A nanobody against a putative pterin-4-alpha-carbinolamine dehydratase

A phenylalanine on a helix is the landmark of this site on the target, a putative pterin-4-alpha-carbinolamine dehydratase. The site also takes in hydrophobic and charged helical residues, a strand and nearby loops. All structures and binding effects described here are computed predictions, not experimental findings.

Target sequence: MSRVEPLSREAIEAALAELPGWTYADDRLQKTYTFGSFREAVSFIVRIAFEAEQLNHHPELHNVYNRVTLALTTHAAGNRVTARDVELARAIERIAWVK

Starting nanobody: EVQLVESGGGLVQPGGSLRLSCAASGRTISSIYMAWYRQAPGKGRELVAGILVEDELIYADSVKGRFTISRDNAKNTLYLQMNSLRPEDTAVYYCAALRLRTSTFYLDGSGIYWYWGQGTLVTVSS

Here is the predicted structure of the unmutated complex.
Amino acid sequence: MSRVEPLSREAIEAALAELPGWTYADDRLQKTYTFGSFREAVSFIVRIAFEAEQLNHHPELHNVYNRVTLALTTHAAGNRVTARDVELARAIERIAWVK
Amino acid sequence: EVQLVESGGGLVQPGGSLRLSCAASGRTISSIYMAWYRQAPGKGRELVAGILVEDELIYADSVKGRFTISRDNAKNTLYLQMNSLRPEDTAVYYCAALRLRTSTFYLDGSGIYWYWGQGTLVTVSS
């Protein structure tokens, strides 16, 4: 319930301190990952898709060859960043570290 | 379009085994990514196991060592072998397929397609 409320700028900045390479702009959390190959990028995308489905919260995803750009926002919160976006970003970082 | 039909659920005692099957039609399963999810009463849907690129397998921590995901491309069927079943494994198990557009620029931001089966109930109780 409270997870649909937009986070304050201060809360977002605190979350970003724990999320290397993530930025906040235009009411979105965003990061671009670059892999050594298209195949590695696809593996990453599939792992994200599986995790996002479990969380019932899905990123905006754009893939060009070996690059994957993610943008996170909560439509139910008026397209603003919420705790659900931070939770998803943390899950994505865990996926990136496990490989 | 992909259609998925699960089977193999049922009632089993703790410590028992079941093998779930997911028959796919509409596309070969070698061209899509597949997973098993489960949903217990009053809980959210949980990823159980998945097959990624080059048959890389992933499992939820709660089922590692007990469950095995596999596929038979000739029969276009995904399997979940469930051993050493526990009461907490009780759930409706869903087969899921994920299709990605490959090597495509997405101007509108979408390229992920999900397909779901109707589910098969597994009950583990004495």

Numbering runs sequentially along each chain and follows no antibody scheme. At the start, binder Ala35, Leu47, Leu52, Ile58, Leu98 and Trp114 surround that phenylalanine, target Phe50, while binder Glu54 and Glu56 form salt bridges with target Arg39 and Arg47. Each trial alters the best design so far, called the reference, and is compared with it.

Q: Does Gly109Asn, in the binder's CDR3, affect binding to the target?

A: It seems to: predicted binding improves greatly, and this variant becomes the reference. Glycine has no steady contact, whereas asparagine hydrogen-bonds to the backbone of target Pro59 and Leu61 and rests against Glu60. Its amide probably suits the backbone groups available where the target strand begins. Binder Phe105 and Tyr106 also gain contacts with target Tyr65 and Val64, respectively, although binder Leu47 leaves target Phe50.

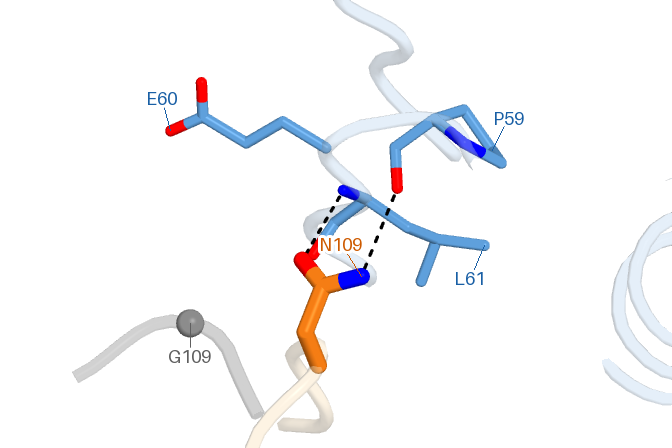
Gly109Asn, with the old residue in gray laid onto the new pose, the new side chain in orange, and target Pro59, Glu60 and Leu61 in blue. Throughout, dashed lines are the polar contacts of just the one model drawn; the discussion ignores those that don't recur across predictions.

Q: Is Asn109Phe harmful or helpful to the complex?

A: Very harmful, by prediction, so asparagine stays. The ring lies against target Ala49, His58, Pro59 and Leu61 but cannot make the amide's hydrogen bonds. Binder Arg45 and Trp114 also lose their polar links to target Glu53. Hydrophobic bulk appears to be a poor exchange for hydrogen bonding here.

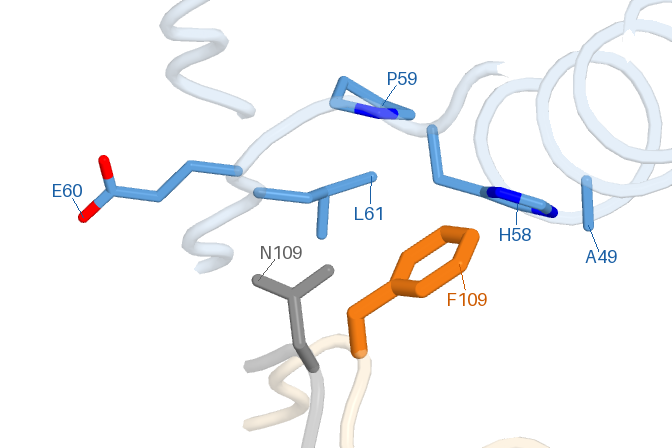
Asn109Phe with target Ala49, His58, Pro59, Glu60 and Leu61.

Q: Consider Thr104Gly + Phe105Arg in CDR3. Does the pair raise, lower or preserve binding?

A: It raises predicted binding, and both substitutions are carried forward. Binder position 104 goes from no steady contact to grazing target Tyr65. Arg105 keeps the phenylalanine's packing and backbone hydrogen bond with Tyr65 and also reaches target Phe38. Glycine may let the loop bend more easily, but neither substitution can be credited alone.

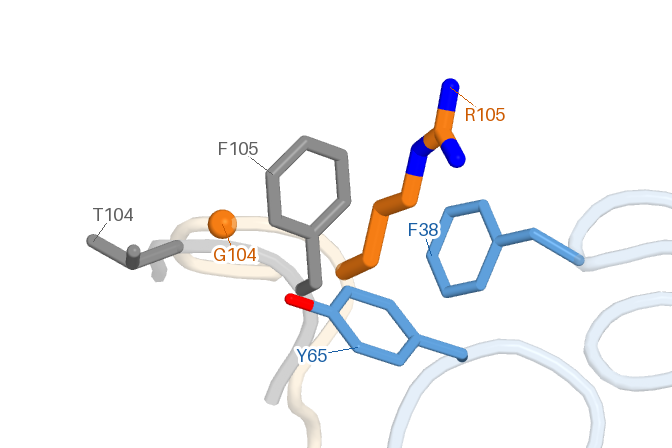
Thr104Gly + Phe105Arg with target Phe38 and Tyr65.

Q: Is Glu54Gln, in CDR2, likely to make the binder stickier?

A: No, predicted binding is about unchanged, and the reference stands. Glutamate packs against target Arg39 and forms a salt bridge with it, while neutral glutamine only brushes it. The bridge seems to contribute little, as is common for charge pairs open to water.

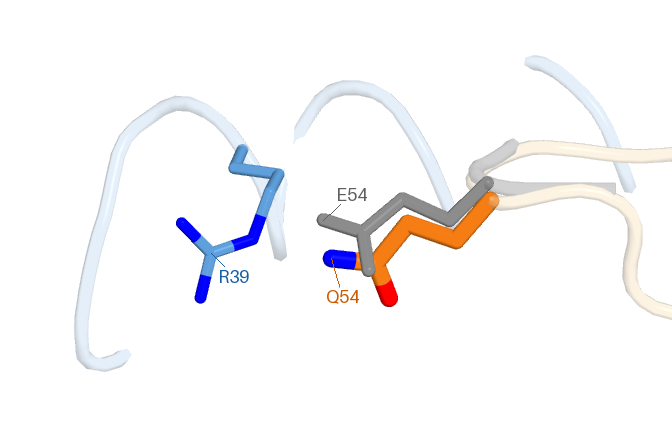
Glu54Gln with target Arg39.

Q: Tell me whether Ile32Leu, in CDR1, affects binding.

A: It seems to: modelled binding improves, and Leu32 joins the reference. Neither side chain makes steady contact with the target. Binder Leu47 regains target Phe50 and stops packing against Gln54, but the contacts do not clearly explain the gain.

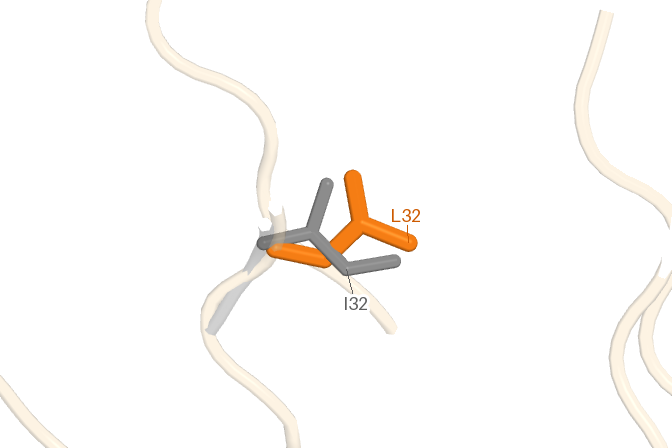
Ile32Leu, with no target residue near enough to draw.

Q: Is Glu54Trp harmful or helpful?

A: Neither; the prediction is roughly neutral, and glutamate stays. Tryptophan gives up the salt bridge and lies against target Arg39 and Ser43. The extra surface apparently buys little here.

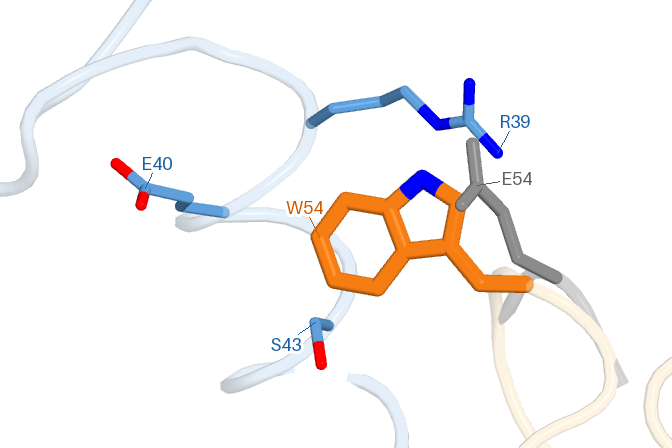
Glu54Trp with target Arg39, Glu40 and Ser43.

Q: Consider Thr102Val in CDR3. Does it raise, lower or preserve binding?

A: It preserves predicted binding and is not adopted. Threonine only skims target Phe38, whereas valine, similar in size but nonpolar, settles against it. That change may be too small to matter.

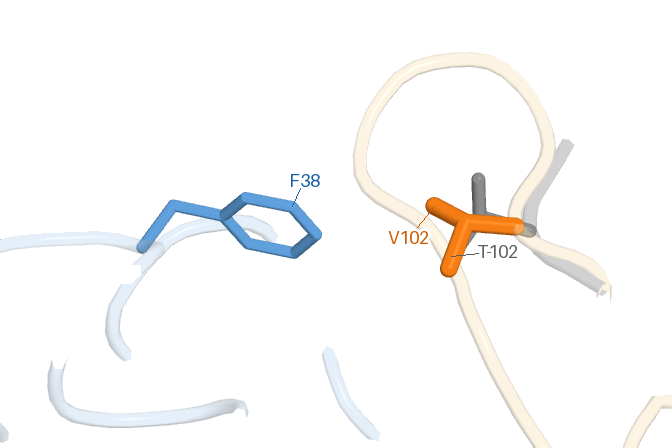
Thr102Val with target Phe38.

Q: Is Ile51Met, in CDR2, likely to make the binder stickier?

A: No, binding is expected to stay much the same, so isoleucine remains. Both side chains have only glancing contact with target Phe50, which suggests a marginal role at the interface.

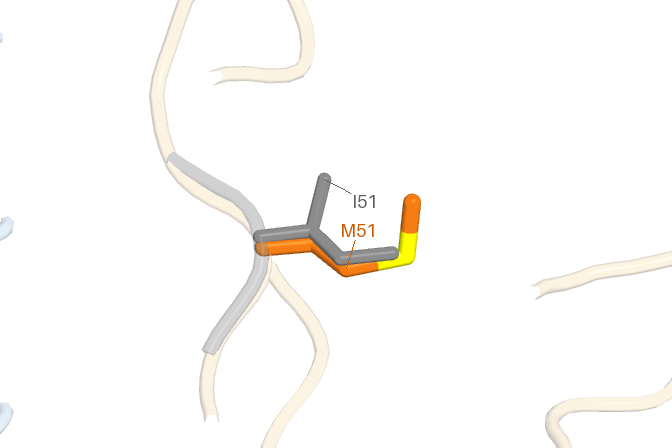
Ile51Met, with no target residue close enough to show.

Q: Does Arg105Val affect how the binder holds the target?

A: It doesn't appear to in the prediction, and arginine stays. Valine loses target Phe38 but retains the packing and backbone hydrogen bond with Tyr65. Since that bond needs no particular side chain, it may explain the tolerance.

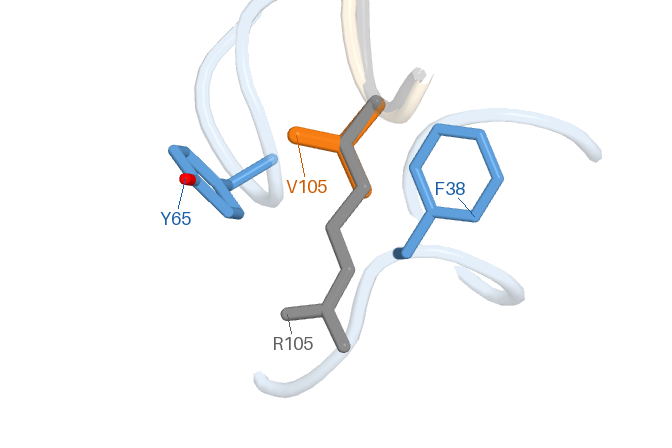
Arg105Val with target Phe38 and Tyr65.

Q: Is Leu107Gln + Asp108Phe, in CDR3, harmful or helpful?

A: It is predicted to be very harmful, and the reference stands. Binder Leu107 packs against target Ile45 and pairs backbone to backbone with Asn63, while binder Asp108 grazes target Leu61 and His62. Neither replacement holds a steady contact, and hydrogen bonds from binder Arg105 to target Tyr65 and from binder Asn109 to target Pro59 also disappear. The loop seems to loosen from the strand, though this trial cannot divide the blame.

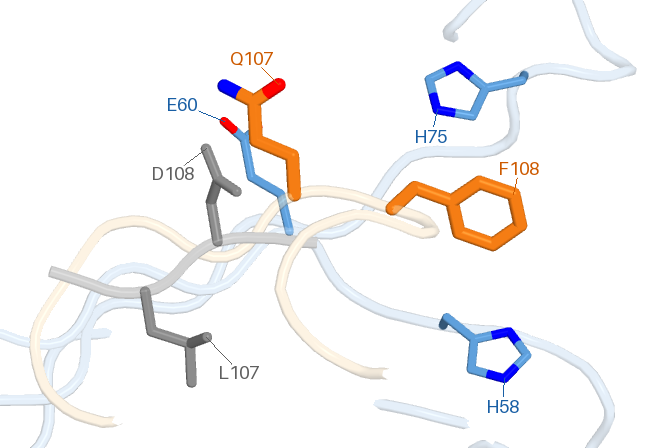
Leu107Gln + Asp108Phe, with the old binder laid onto the new pose, and target His58, Glu60 and His75.

Q: Consider Glu54Ala. Does it raise, lower or preserve binding?

A: It preserves computed binding, and the reference is unchanged. Alanine loses the salt bridge and scarcely reaches target Arg39. With glutamine and tryptophan also neutral, neither charge nor size looks important at this position.

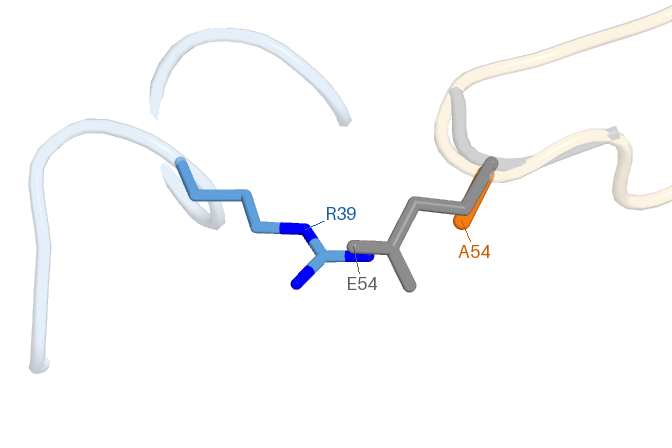
Glu54Ala with target Arg39.

Q: Is Ala35Val + Asp108Val, in CDR1 and CDR3, likely to make the binder stickier?

A: No, it is predicted to be far less sticky, and both substitutions are dropped. In the reference, binder Ala35 sits against target Phe50, and binder Asp108 lightly touches the target strand. The variant cannot be placed reliably on the target, so its contacts offer no explanation. Valine might crowd Phe50, but either substitution could be responsible.

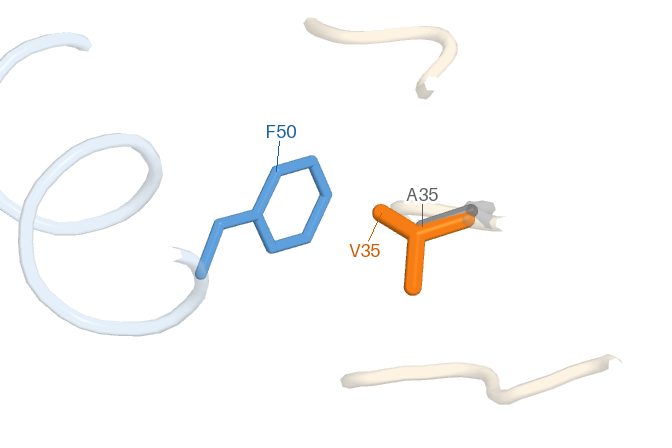
Ala35Val, with the variant laid onto the reference pose beside target Phe50.

Q: Tell me whether Tyr33Phe + Arg105Lys, in CDR1 and CDR3, affects binding.

A: It doesn't appear to: predicted binding holds level, and neither is kept. Binder Phe33 covers target Val46 and Phe50 as tyrosine does, and lysine reproduces arginine's contacts with target Phe38 and Tyr65. The hydroxyl and guanidinium groups both seem dispensable.

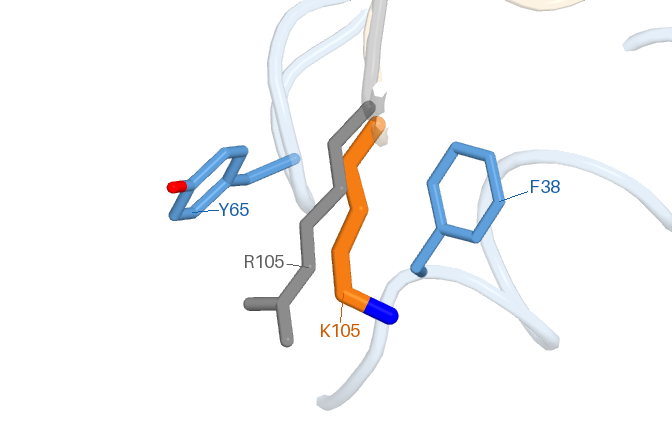
Arg105Lys with target Phe38 and Tyr65.

Q: Is Trp114Val, in CDR3, harmful or helpful?

A: Harmful in the prediction, so tryptophan stays. Its indole spans target Ala49, Phe50 and Glu53 and hydrogen-bonds to Glu53. Valine keeps only the packing against Glu53, and binder Arg45 loses its salt bridge to that residue. Valine is probably too short to cover this stretch of helix, and its side chain has no hydrogen-bond donor.

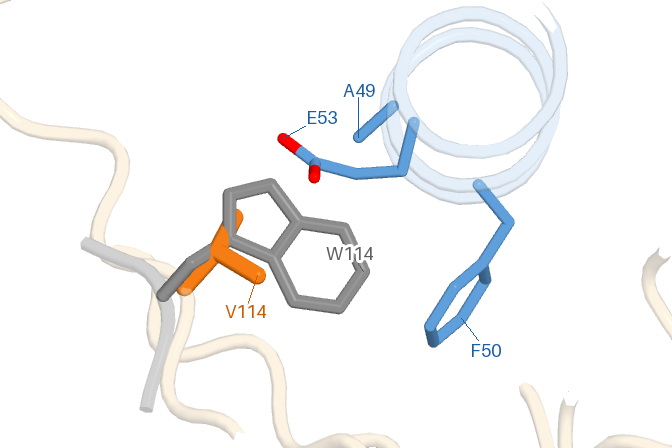
Trp114Val with target Ala49, Phe50 and Glu53.

Q: Consider Asp108Phe alone. Does it raise, lower or preserve binding?

A: It lowers predicted binding, and aspartate stays. The ring packs against target His62, which aspartate only grazes, and neighboring binder residues gain contacts too, so the contacts do not explain the loss. Aspartate may help shape or solvate the loop. The larger drop with Leu107Gln + Asp108Phe suggests that replacing the leucine adds harm of its own.

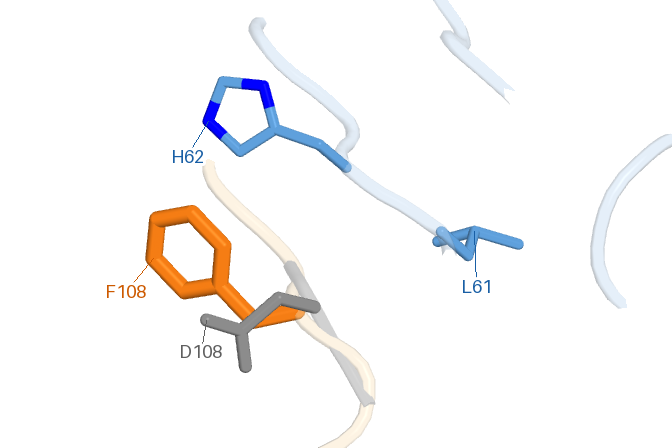
Asp108Phe with target Leu61 and His62.

Q: Is Thr102Phe likely to make the binder stickier?

A: Yes, it is predicted to be stickier and becomes the reference. Where threonine hardly meets target Phe38, phenylalanine packs against both Phe38 and Val42, and binder Leu100 gains contact with target Ile45. Since valine is neutral here, the benefit probably needs the ring's reach or aromatic face as well as its hydrophobicity.

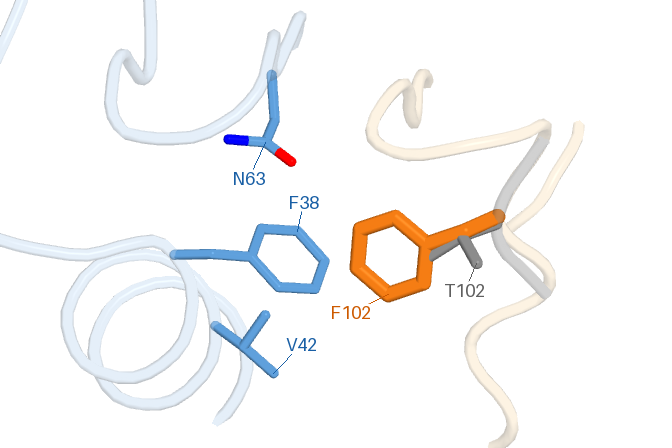
Thr102Phe with target Phe38, Val42 and Asn63.

Q: Does Leu52Asp + Asp108Lys, in CDR2 and CDR3, affect binding?

A: It seems to: modelled binding weakens greatly, and the reference stands. Binder Leu52 lies against target Arg47 and Phe50, whereas Asp52 finds no steady partner, and binder Tyr33 and Val53 also lose helix contacts. Binder Lys108 touches target His62, as aspartate does in this reference. A carboxylate plausibly suits the surface around Phe50 poorly, but the charge reversal at binder position 108 may also contribute.

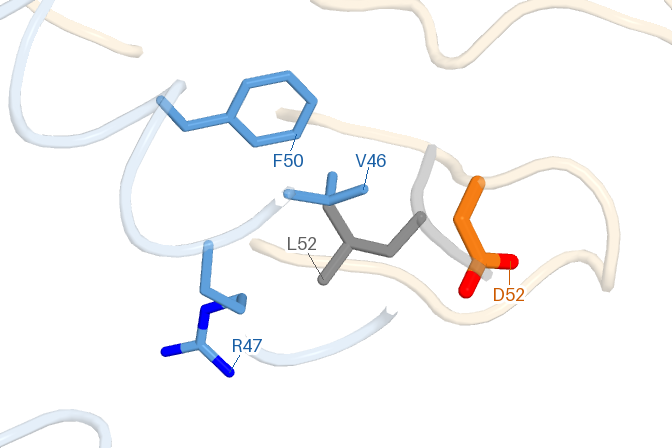
Leu52Asp with target Val46, Arg47 and Phe50.

The best design in the series carries Ile32Leu + Thr102Phe + Thr104Gly + Phe105Arg + Gly109Asn. Its predicted binding is far better than that of the starting nanobody, and its interface is modelled with confidence.

Final sequence: EVQLVESGGGLVQPGGSLRLSCAASGRTISSLYMAWYRQAPGKGRELVAGILVEDELIYADSVKGRFTISRDNAKNTLYLQMNSLRPEDTAVYYCAALRLRFSGRYLDNSGIYWYWGQGTLVTVSS

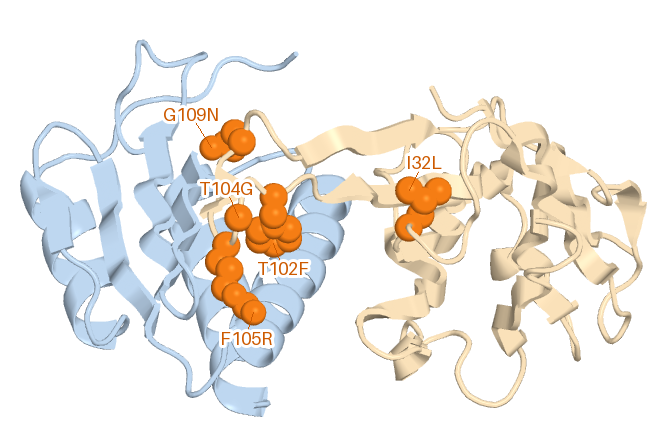
The final complex, with the target in pale blue, the binder in pale orange and the side chains that differ from the start as orange spheres.

On the target helix, the predictions favor broad hydrophobic cover. Binder Tyr33, Ala35, Leu47, Leu52, Ile58, Leu98 and Trp114 enclose target Phe50, with the large indole also bonding to target Glu53, and an aromatic ring at binder position 102 covers target Phe38 and Val42. Along the target strand and its flanking loops, they favor hydrogen bonds to the backbone, made by the main chain of binder residues 105 and 107 and by the amide of Asn109, the single substitution with the largest predicted gain. They also favor leucine at binder positions 32 and 107 and aspartate at 108, while positions 51, 54 and 105 allow some freedom.

The predictions argue against phenylalanine at binder position 108 or 109 and against shrinking Trp114. Polar replacements for binder Leu52 or Leu107 and extra bulk at Ala35 also call for caution, although each is tested only alongside a change at position 108.